# A helical minibinder against a YbhB/YbcL family protein

We begin with a 74-residue minibinder that lays two helices across a loop-rich surface of its target, a YbhB/YbcL family Raf kinase inhibitor-like protein.

The starting design: DQAIRYIEAHIDQLRRNGGFDPRKSIEWLRLYQAEAERELRRPGVSPEDRERLRRLIREAIELRERFERELAAQ

The target: MTRIQLTSAVFADHAEIPRRYSGEGEDVSPPLTWTAAPAGTAELLLMCEDPDAPGPTFLHWLVTGIDPWTGGVEEGQEPHGGRSWPNGFGRPGWGGPMPPPGHGPHRYFFRLYALSEPVRLHDRPSADAVHGAVQGKELASGTLVGTYQRL

Predicted structure:
Amino acid sequence: MTRIQLTSAVFADHAEIPRRYSGEGEDVSPPLTWTAAPAGTAELLLMCEDPDAPGPTFLHWLVTGIDPWTGGVEEGQEPHGGRSWPNGFGRPGWGGPMPPPGHGPHRYFFRLYALSEPVRLHDRPSADAVHGAVQGKELASGTLVGTYQRL
Amino acid sequence: DQAIRYIEAHIDQLRRNGGFDPRKSIEWLRLYQAEAERELRRPGVSPEDRERLRRLIREAIELRERFERELAAQ
């Protein structure tokens, strides 16, 4: 399986996401960098999800239709060509971490998928719906994990 | 502001989806009720935000009681 290296200039894999990118700070999307998608990629899909939240996995960010030639996104920007979808807060784009105080760290999984064909999604996709829509279309993927907690 | 929005979003997700794990949902609703009560006690909370927080507390209690009834019926 082809892997994409997904990284951020502002936190290491499995390290704490800076407060700036959280609901306690500026609530702006973090910068991301990724390695080239394989030939045959029709679009990239970027998501951020919190499986440690209550209920089903909570969706923090979902962008589809990202141009396959891209190698990243600057903080606060939308990936080139991308369509932002409503997140778990009901608004398009990034909604940053803000887990309950004293609950301990939550893990925030950033996932980038290189897809052989565009996904089809309903108006307000859940994280589970996104994973279902990716089934059978993934050419390559990469994961970056950040953590965040409130004391 | 941000805290109220986050509490509201998570209670809303539990309303829509919490039934598949009612025991865990009850635990989370207690946490969010407590967070809303803490926010309500902060100095300088606007009258509008007080009403939002009271509504969220009421909703958390009602939803937790619903899940408790569902567990008792099993």

On the binder's first helix, Y6, A9 and H10 cover a patch that includes the target's F58, F89 and M98. On the second, W28 settles among target prolines and histidines, and E35 pairs with the target's R150. Every structure here, and every rise, fall or lack of change, is computed rather than measured.

Each variant is compared with the best design so far, which we call the parent sequence.

## The two helical faces

Our first variant is Y6I/Q13M/F20V/E35L. In the binder, Y6 and Q13 hydrogen-bond to target backbone, E35 makes its salt bridge, and F20 has no lasting contact. Predicted affinity is far lower, and no reliable binding arrangement emerges. Losing several polar anchors together may be why, but we cannot single out one swap.

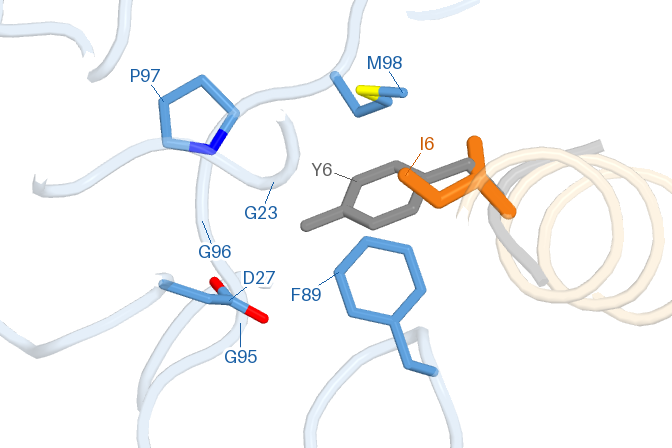
Y6I near target G23, F89 and M98, with the old side chain gray, the new one orange and target residues blue. Throughout, dashed lines are the polar contacts of just the one model drawn; a bond that most other predictions lack is treated as absent in the text.

Q2R replaces a glutamine that hydrogen-bonds to the target's D27. Predicted affinity is about the same, so the parent sequence stays. Arginine bonds to the backbone of target G23 and G25, but binder H10 and W28 lose some packing, perhaps offsetting that.

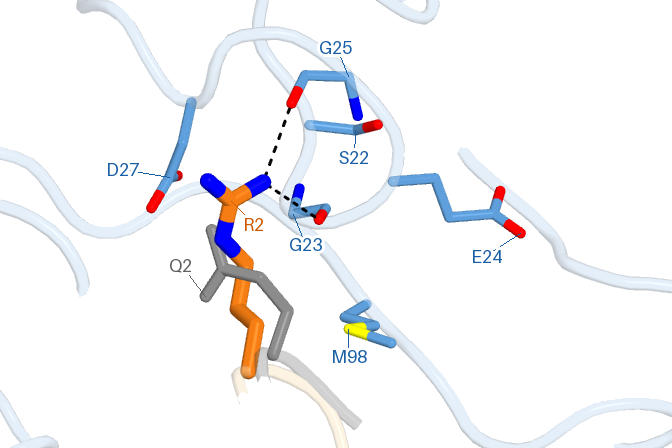
Q2R beside target G23, G25 and D27.

H10F/W28F changes two rings. H10 rests on target P54 and F58, and W28 on A53, P54, P100, H103 and H106. Predicted affinity is higher, and both swaps carry forward. F10 touches target F58 and F89, while F28 keeps the tryptophan's partners. A nonpolar ring plausibly suits those two phenylalanines better than histidine does, though either swap could be responsible.

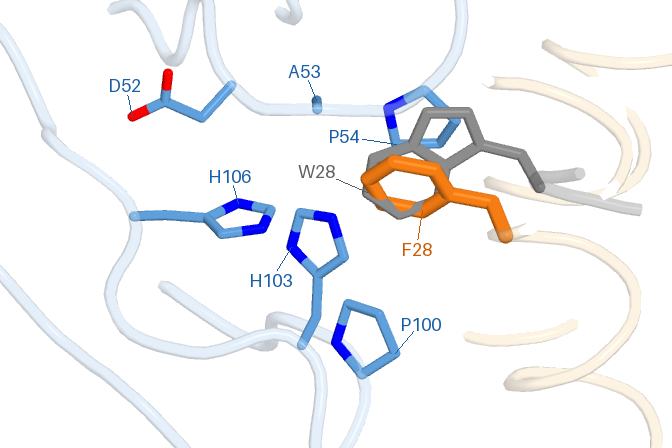
W28F among target A53, P54, P100, H103 and H106.

Next comes Y6W/E27K. Y6 lies against target G23, F89 and M98 and hydrogen-bonds to D27 and the G96 backbone, while E27 leans on target H103. The pair gives lower predicted affinity and is dropped. K27 still touches H103, and W6 spreads over more surface without the hydrogen bonds. Their loss, the extra bulk or the charge reversal could each contribute.

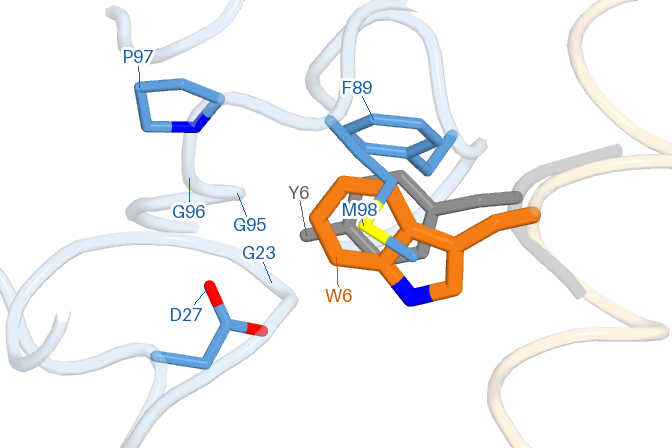
Y6W near target D27, F89, G96 and M98.

L31S shortens a leucine lying on target P100 and H103. Predicted affinity hardly moves, and we keep leucine. Serine hydrogen-bonds to H103, possibly compensating for lost packing, including that of binder E35 on target P101.

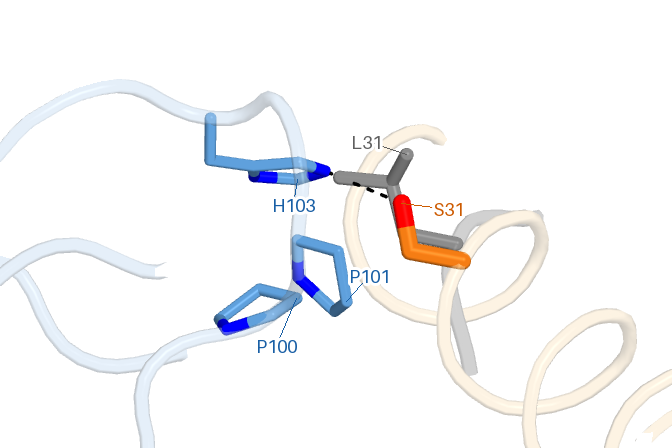
L31S beside target P100, P101 and H103.

## Around the target's F58 and F89

A9V enlarges an alanine that touches target F89. Here predicted affinity is higher, and V9 joins the parent sequence. Valine reaches both F58 and F89, so its branched side chain probably fills space beside the two rings.

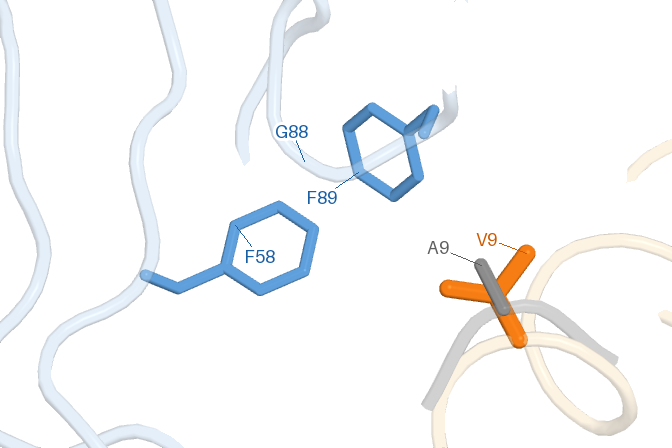
A9V beside target F58, G88 and F89.

Now take F10W/K24Y. F10 contacts target P54, F58 and F89, and K24 hydrogen-bonds to the backbone of target A53. Predicted affinity is much lower, and neither swap stays. W10 gives up F89 for A53, Y24 bonds to the D52 backbone, and binder V9, F28 and L31 all lose packing. The larger rings may crowd an already fitted surface.

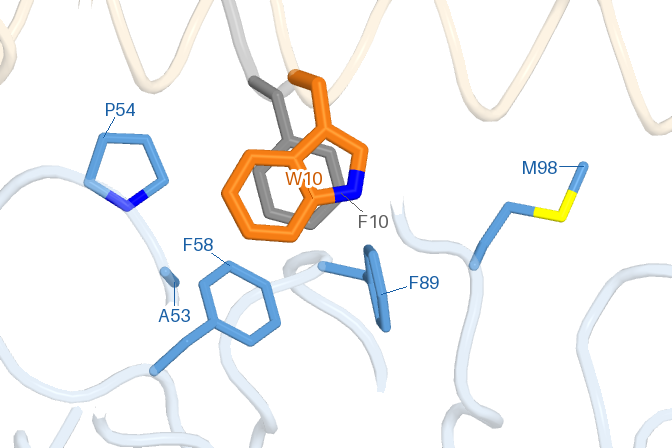
F10W among target A53, P54, F58 and F89.

Y6Q removes the ring that touches target G23, F89 and M98, along with the hydroxyl bonded to D27. The result is lower predicted affinity, so tyrosine remains. Glutamine holds only F89 and M98, suggesting that a flexible amide fills this site less well.

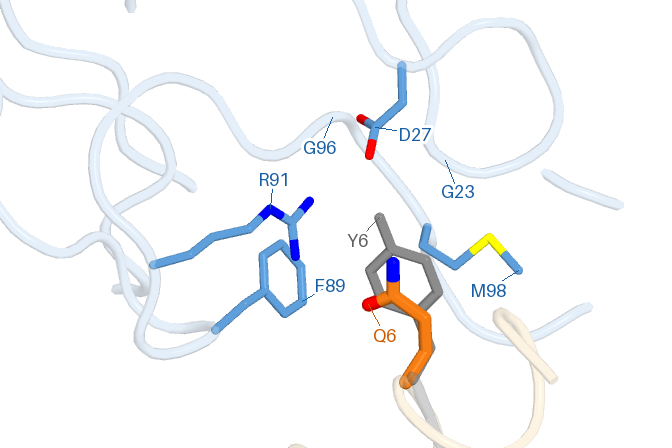
Y6Q near target G23, D27, F89 and M98.

## The proline and histidine loop

L31G/E35K alters a leucine lying along target P100, G102 and H103, and the glutamate that meets P101 and R150. Predicted affinity falls steeply, and we discard the variant, which has no dependable placement on the target. Lysine probably repels R150, while glycine removes packing and tends to loosen helices.

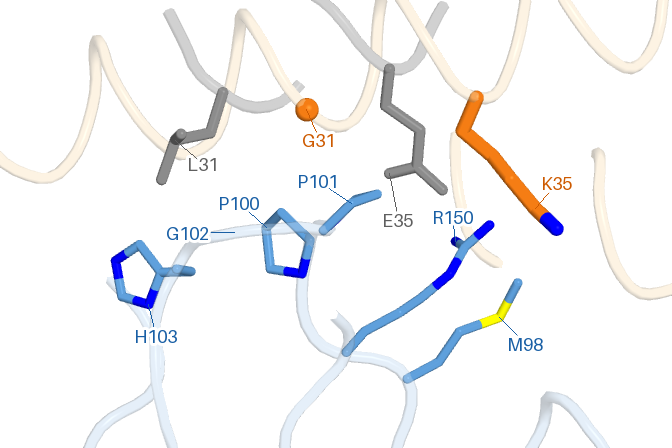
L31G/E35K near target P100, P101, H103 and R150.

In F28K/R38M, the phenylalanine starts nestled among target P54, P100 and their neighbours, while the arginine only grazes P101. Predicted affinity is far lower, and the parent sequence stands. No convincing complex forms. Burying a charge in place of the ring is a likely cause, though that swap is not tested alone.

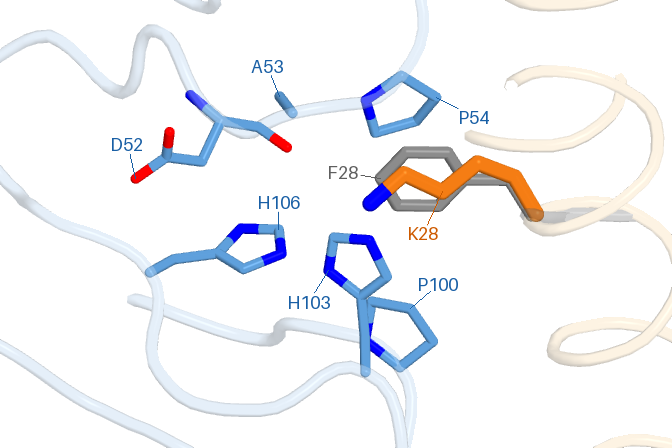
F28K, laid onto the earlier design's pose, among target P54, P100, H103 and H106.

## Along the first helix

R5F replaces an arginine with no consistent target partner in the parent sequence. Predicted affinity comes out higher, and we adopt it. F5 lies against target F89 and R91, apparently extending the nonpolar patch while removing a positive charge near R91.

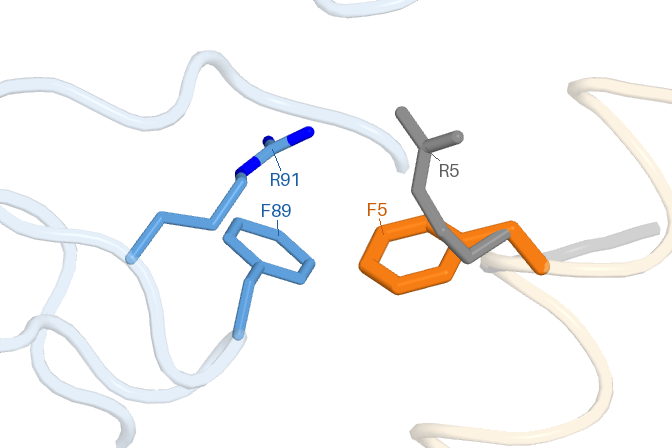
R5F beside target F89 and R91.

Y6W now appears alone, replacing a tyrosine that touches target G23, F89 and M98. Predicted affinity is lower, so Y6 stays. Tryptophan has the same partners, and the contacts do not explain the difference. Since tyrosine shows no hydrogen bond in this parent sequence, its shape may matter too.

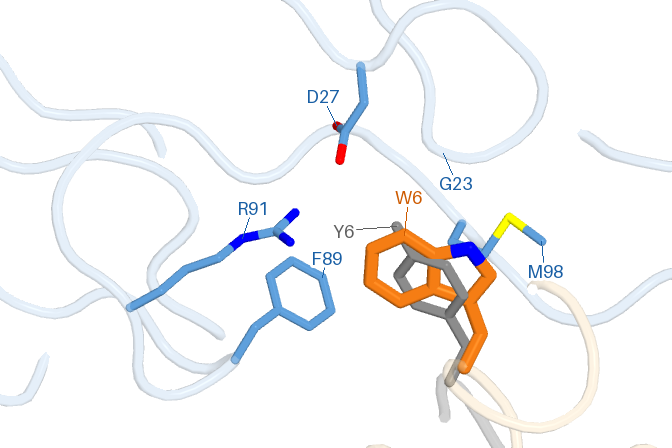
Y6W among target G23, F89 and M98.

Q2R/A3I/Q13R/N17H spans the helix. Q2 brushes target G23, A3 has no regular contact, Q13 touches target F58, and N17 touches P56. Together they give higher predicted affinity, and all four are kept. R2 hydrogen-bonds to target backbone at G23 and G25, and R13 at P54 and P56. H17 stays on P56, and I3 skims target M98 and R150. The new bonds may help, but Q2R alone was neutral earlier, and no single swap earns the credit.

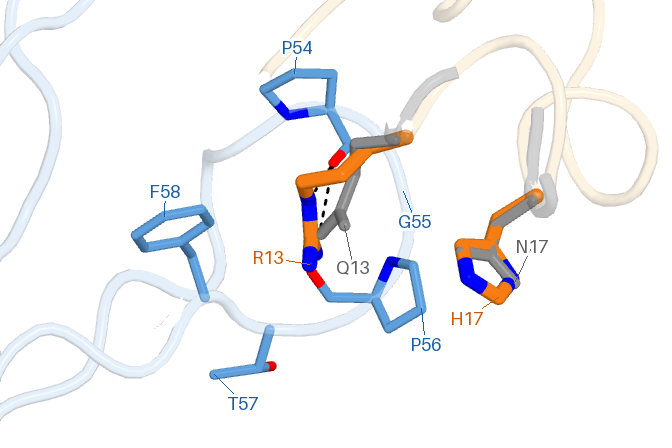
Q13R/N17H along target P54, P56 and F58.

R2Q/F5Y/Y6L/F10S changes the arginine bonded to target G23 and G25, plus three rings surrounding target F89. This variant has much lower predicted affinity and is set aside. Y5 and L6 still reach F89, with Y5 bonding to its backbone, but Q2 and S10 make only glancing contact, and binder V9 loses F89. Thinning the aromatic cluster is a plausible explanation.

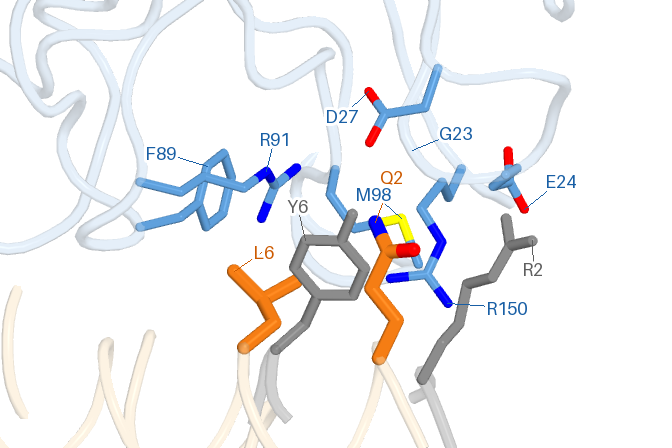
R2Q/Y6L near target G23, D27, F89 and M98.

## The rim and the second helix

R38S trims an arginine that only just reaches target P101. Predicted affinity is essentially unchanged, and R38 remains. Serine makes no persistent contact, so this position seems to contribute little.

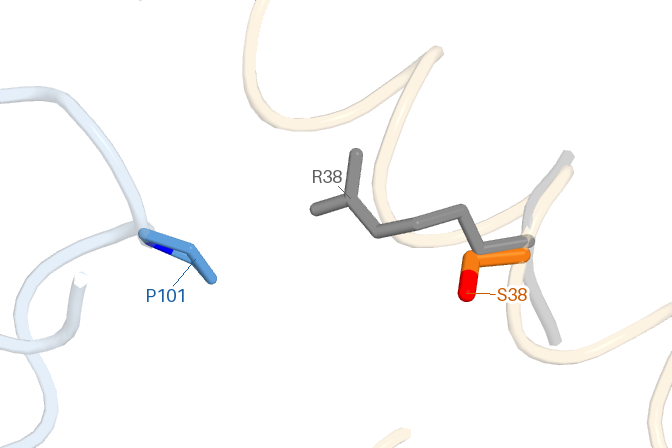
R38S near target P101.

Consider R2T/H17M/F28L/E35Y. R2 bonds to target backbone, H17 rests on target P56, F28 fills the proline and histidine site, and E35 pairs with target R150. Predicted affinity is sharply lower, and nothing carries forward. The binder shifts, with T2 touching G23 and M17 still on P56. L28 keeps only P54 and H103, and Y35 trades the salt bridge for a hydrogen bond to target E24. Weaker anchoring of the second helix may be the cause.

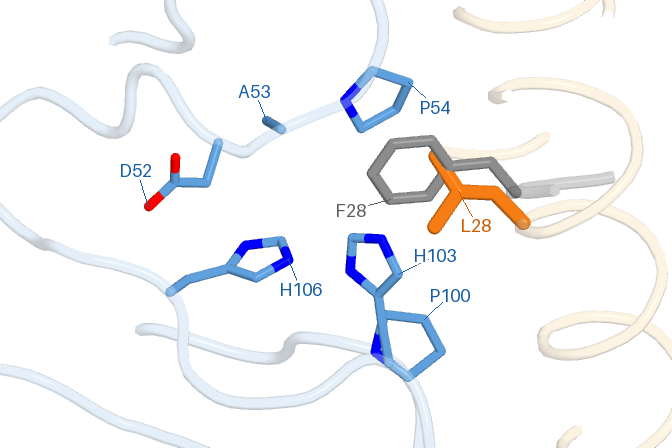
F28L among target A53, P54, P100, H103 and H106.

R2Q by itself replaces the arginine bonded to target G23 and G25. We see about the same predicted affinity and retain R2. Glutamine still bonds to the G23 backbone, so the bond to G25 looks dispensable.

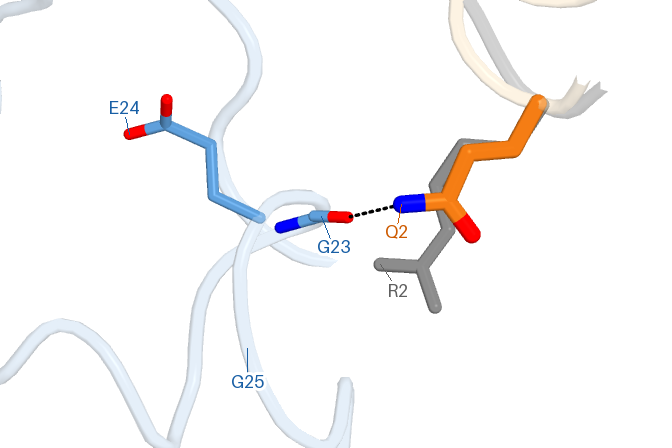
R2Q beside target G23, E24 and G25.

F20D puts a charge in place of a ring with no stable target contact. Predicted affinity holds roughly level, and F20 stays. Aspartate finds no partner either, consistent with a position outside the interface.

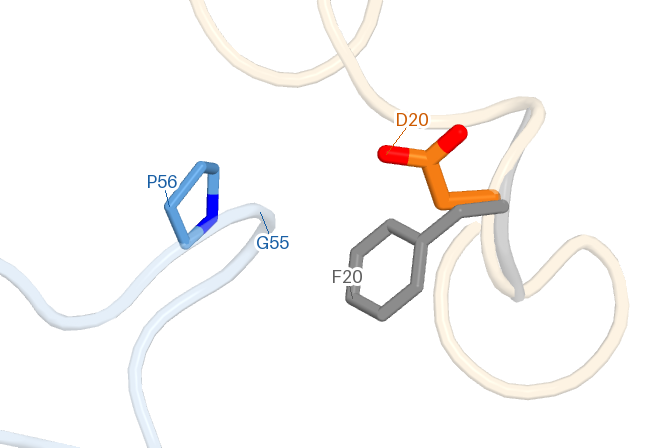
F20D near target G55 and P56.

R13M replaces the arginine that touches target F58 and bonds to the P54 and P56 backbone. There is little change in predicted affinity, and we keep R13. Methionine rests against P56 and F58, so nonpolar packing may substitute for the hydrogen bonds.

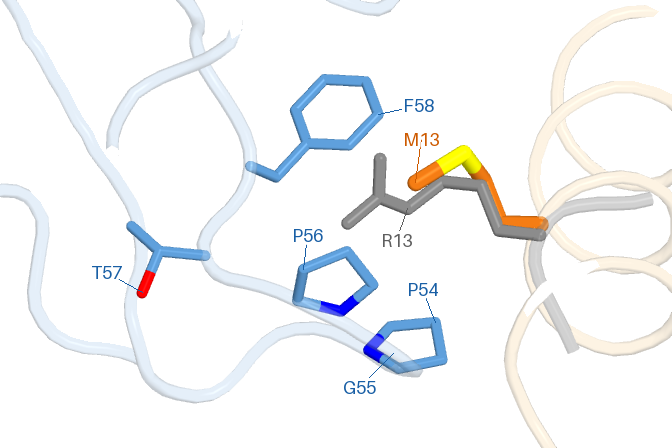
R13M beside target P54, P56 and F58.

## The whole interface

The best design carries Q2R/A3I/R5F/A9V/H10F/Q13R/N17H/W28F. Its predicted affinity is far higher than that of the starting design, and its interface is modelled with confidence.

Its sequence: DRIIFYIEVFIDRLRRHGGFDPRKSIEFLRLYQAEAERELRRPGVSPEDRERLRRLIREAIELRERFERELAAQ

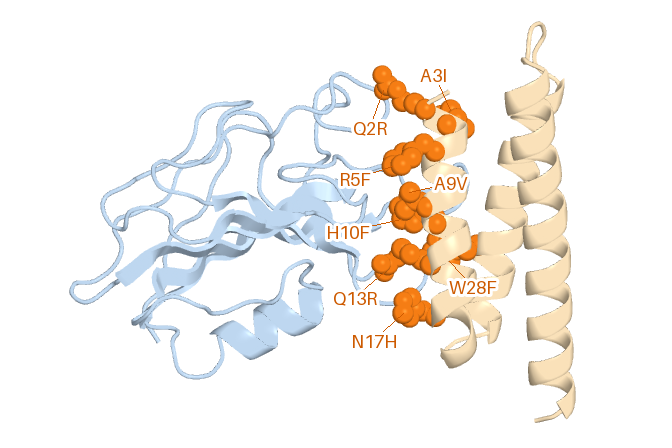
The final complex, with the target pale blue, the binder pale orange and side chains that differ from the start as orange spheres.

So what does this target want? The predictions favor a nonpolar cluster over the target's F58 and F89, built from binder F5, Y6, V9 and F10. Phenylalanine at 5 and valine at 9 each help as single swaps, and tyrosine at 6 outperforms both tryptophan and glutamine.

On the second helix, they favor an aromatic ring at 28 among the target's prolines and histidines, and glutamate at 35 facing R150, though that evidence comes from combined swaps. There is more freedom elsewhere: position 2 accepts arginine or glutamine, 13 arginine or methionine, and 31 leucine or serine, while 20 and 38 appear to matter little.

The predictions argue against tryptophan at 6 or 10, against small or charged replacements for the central rings, and against giving up the acid opposite the target's R150.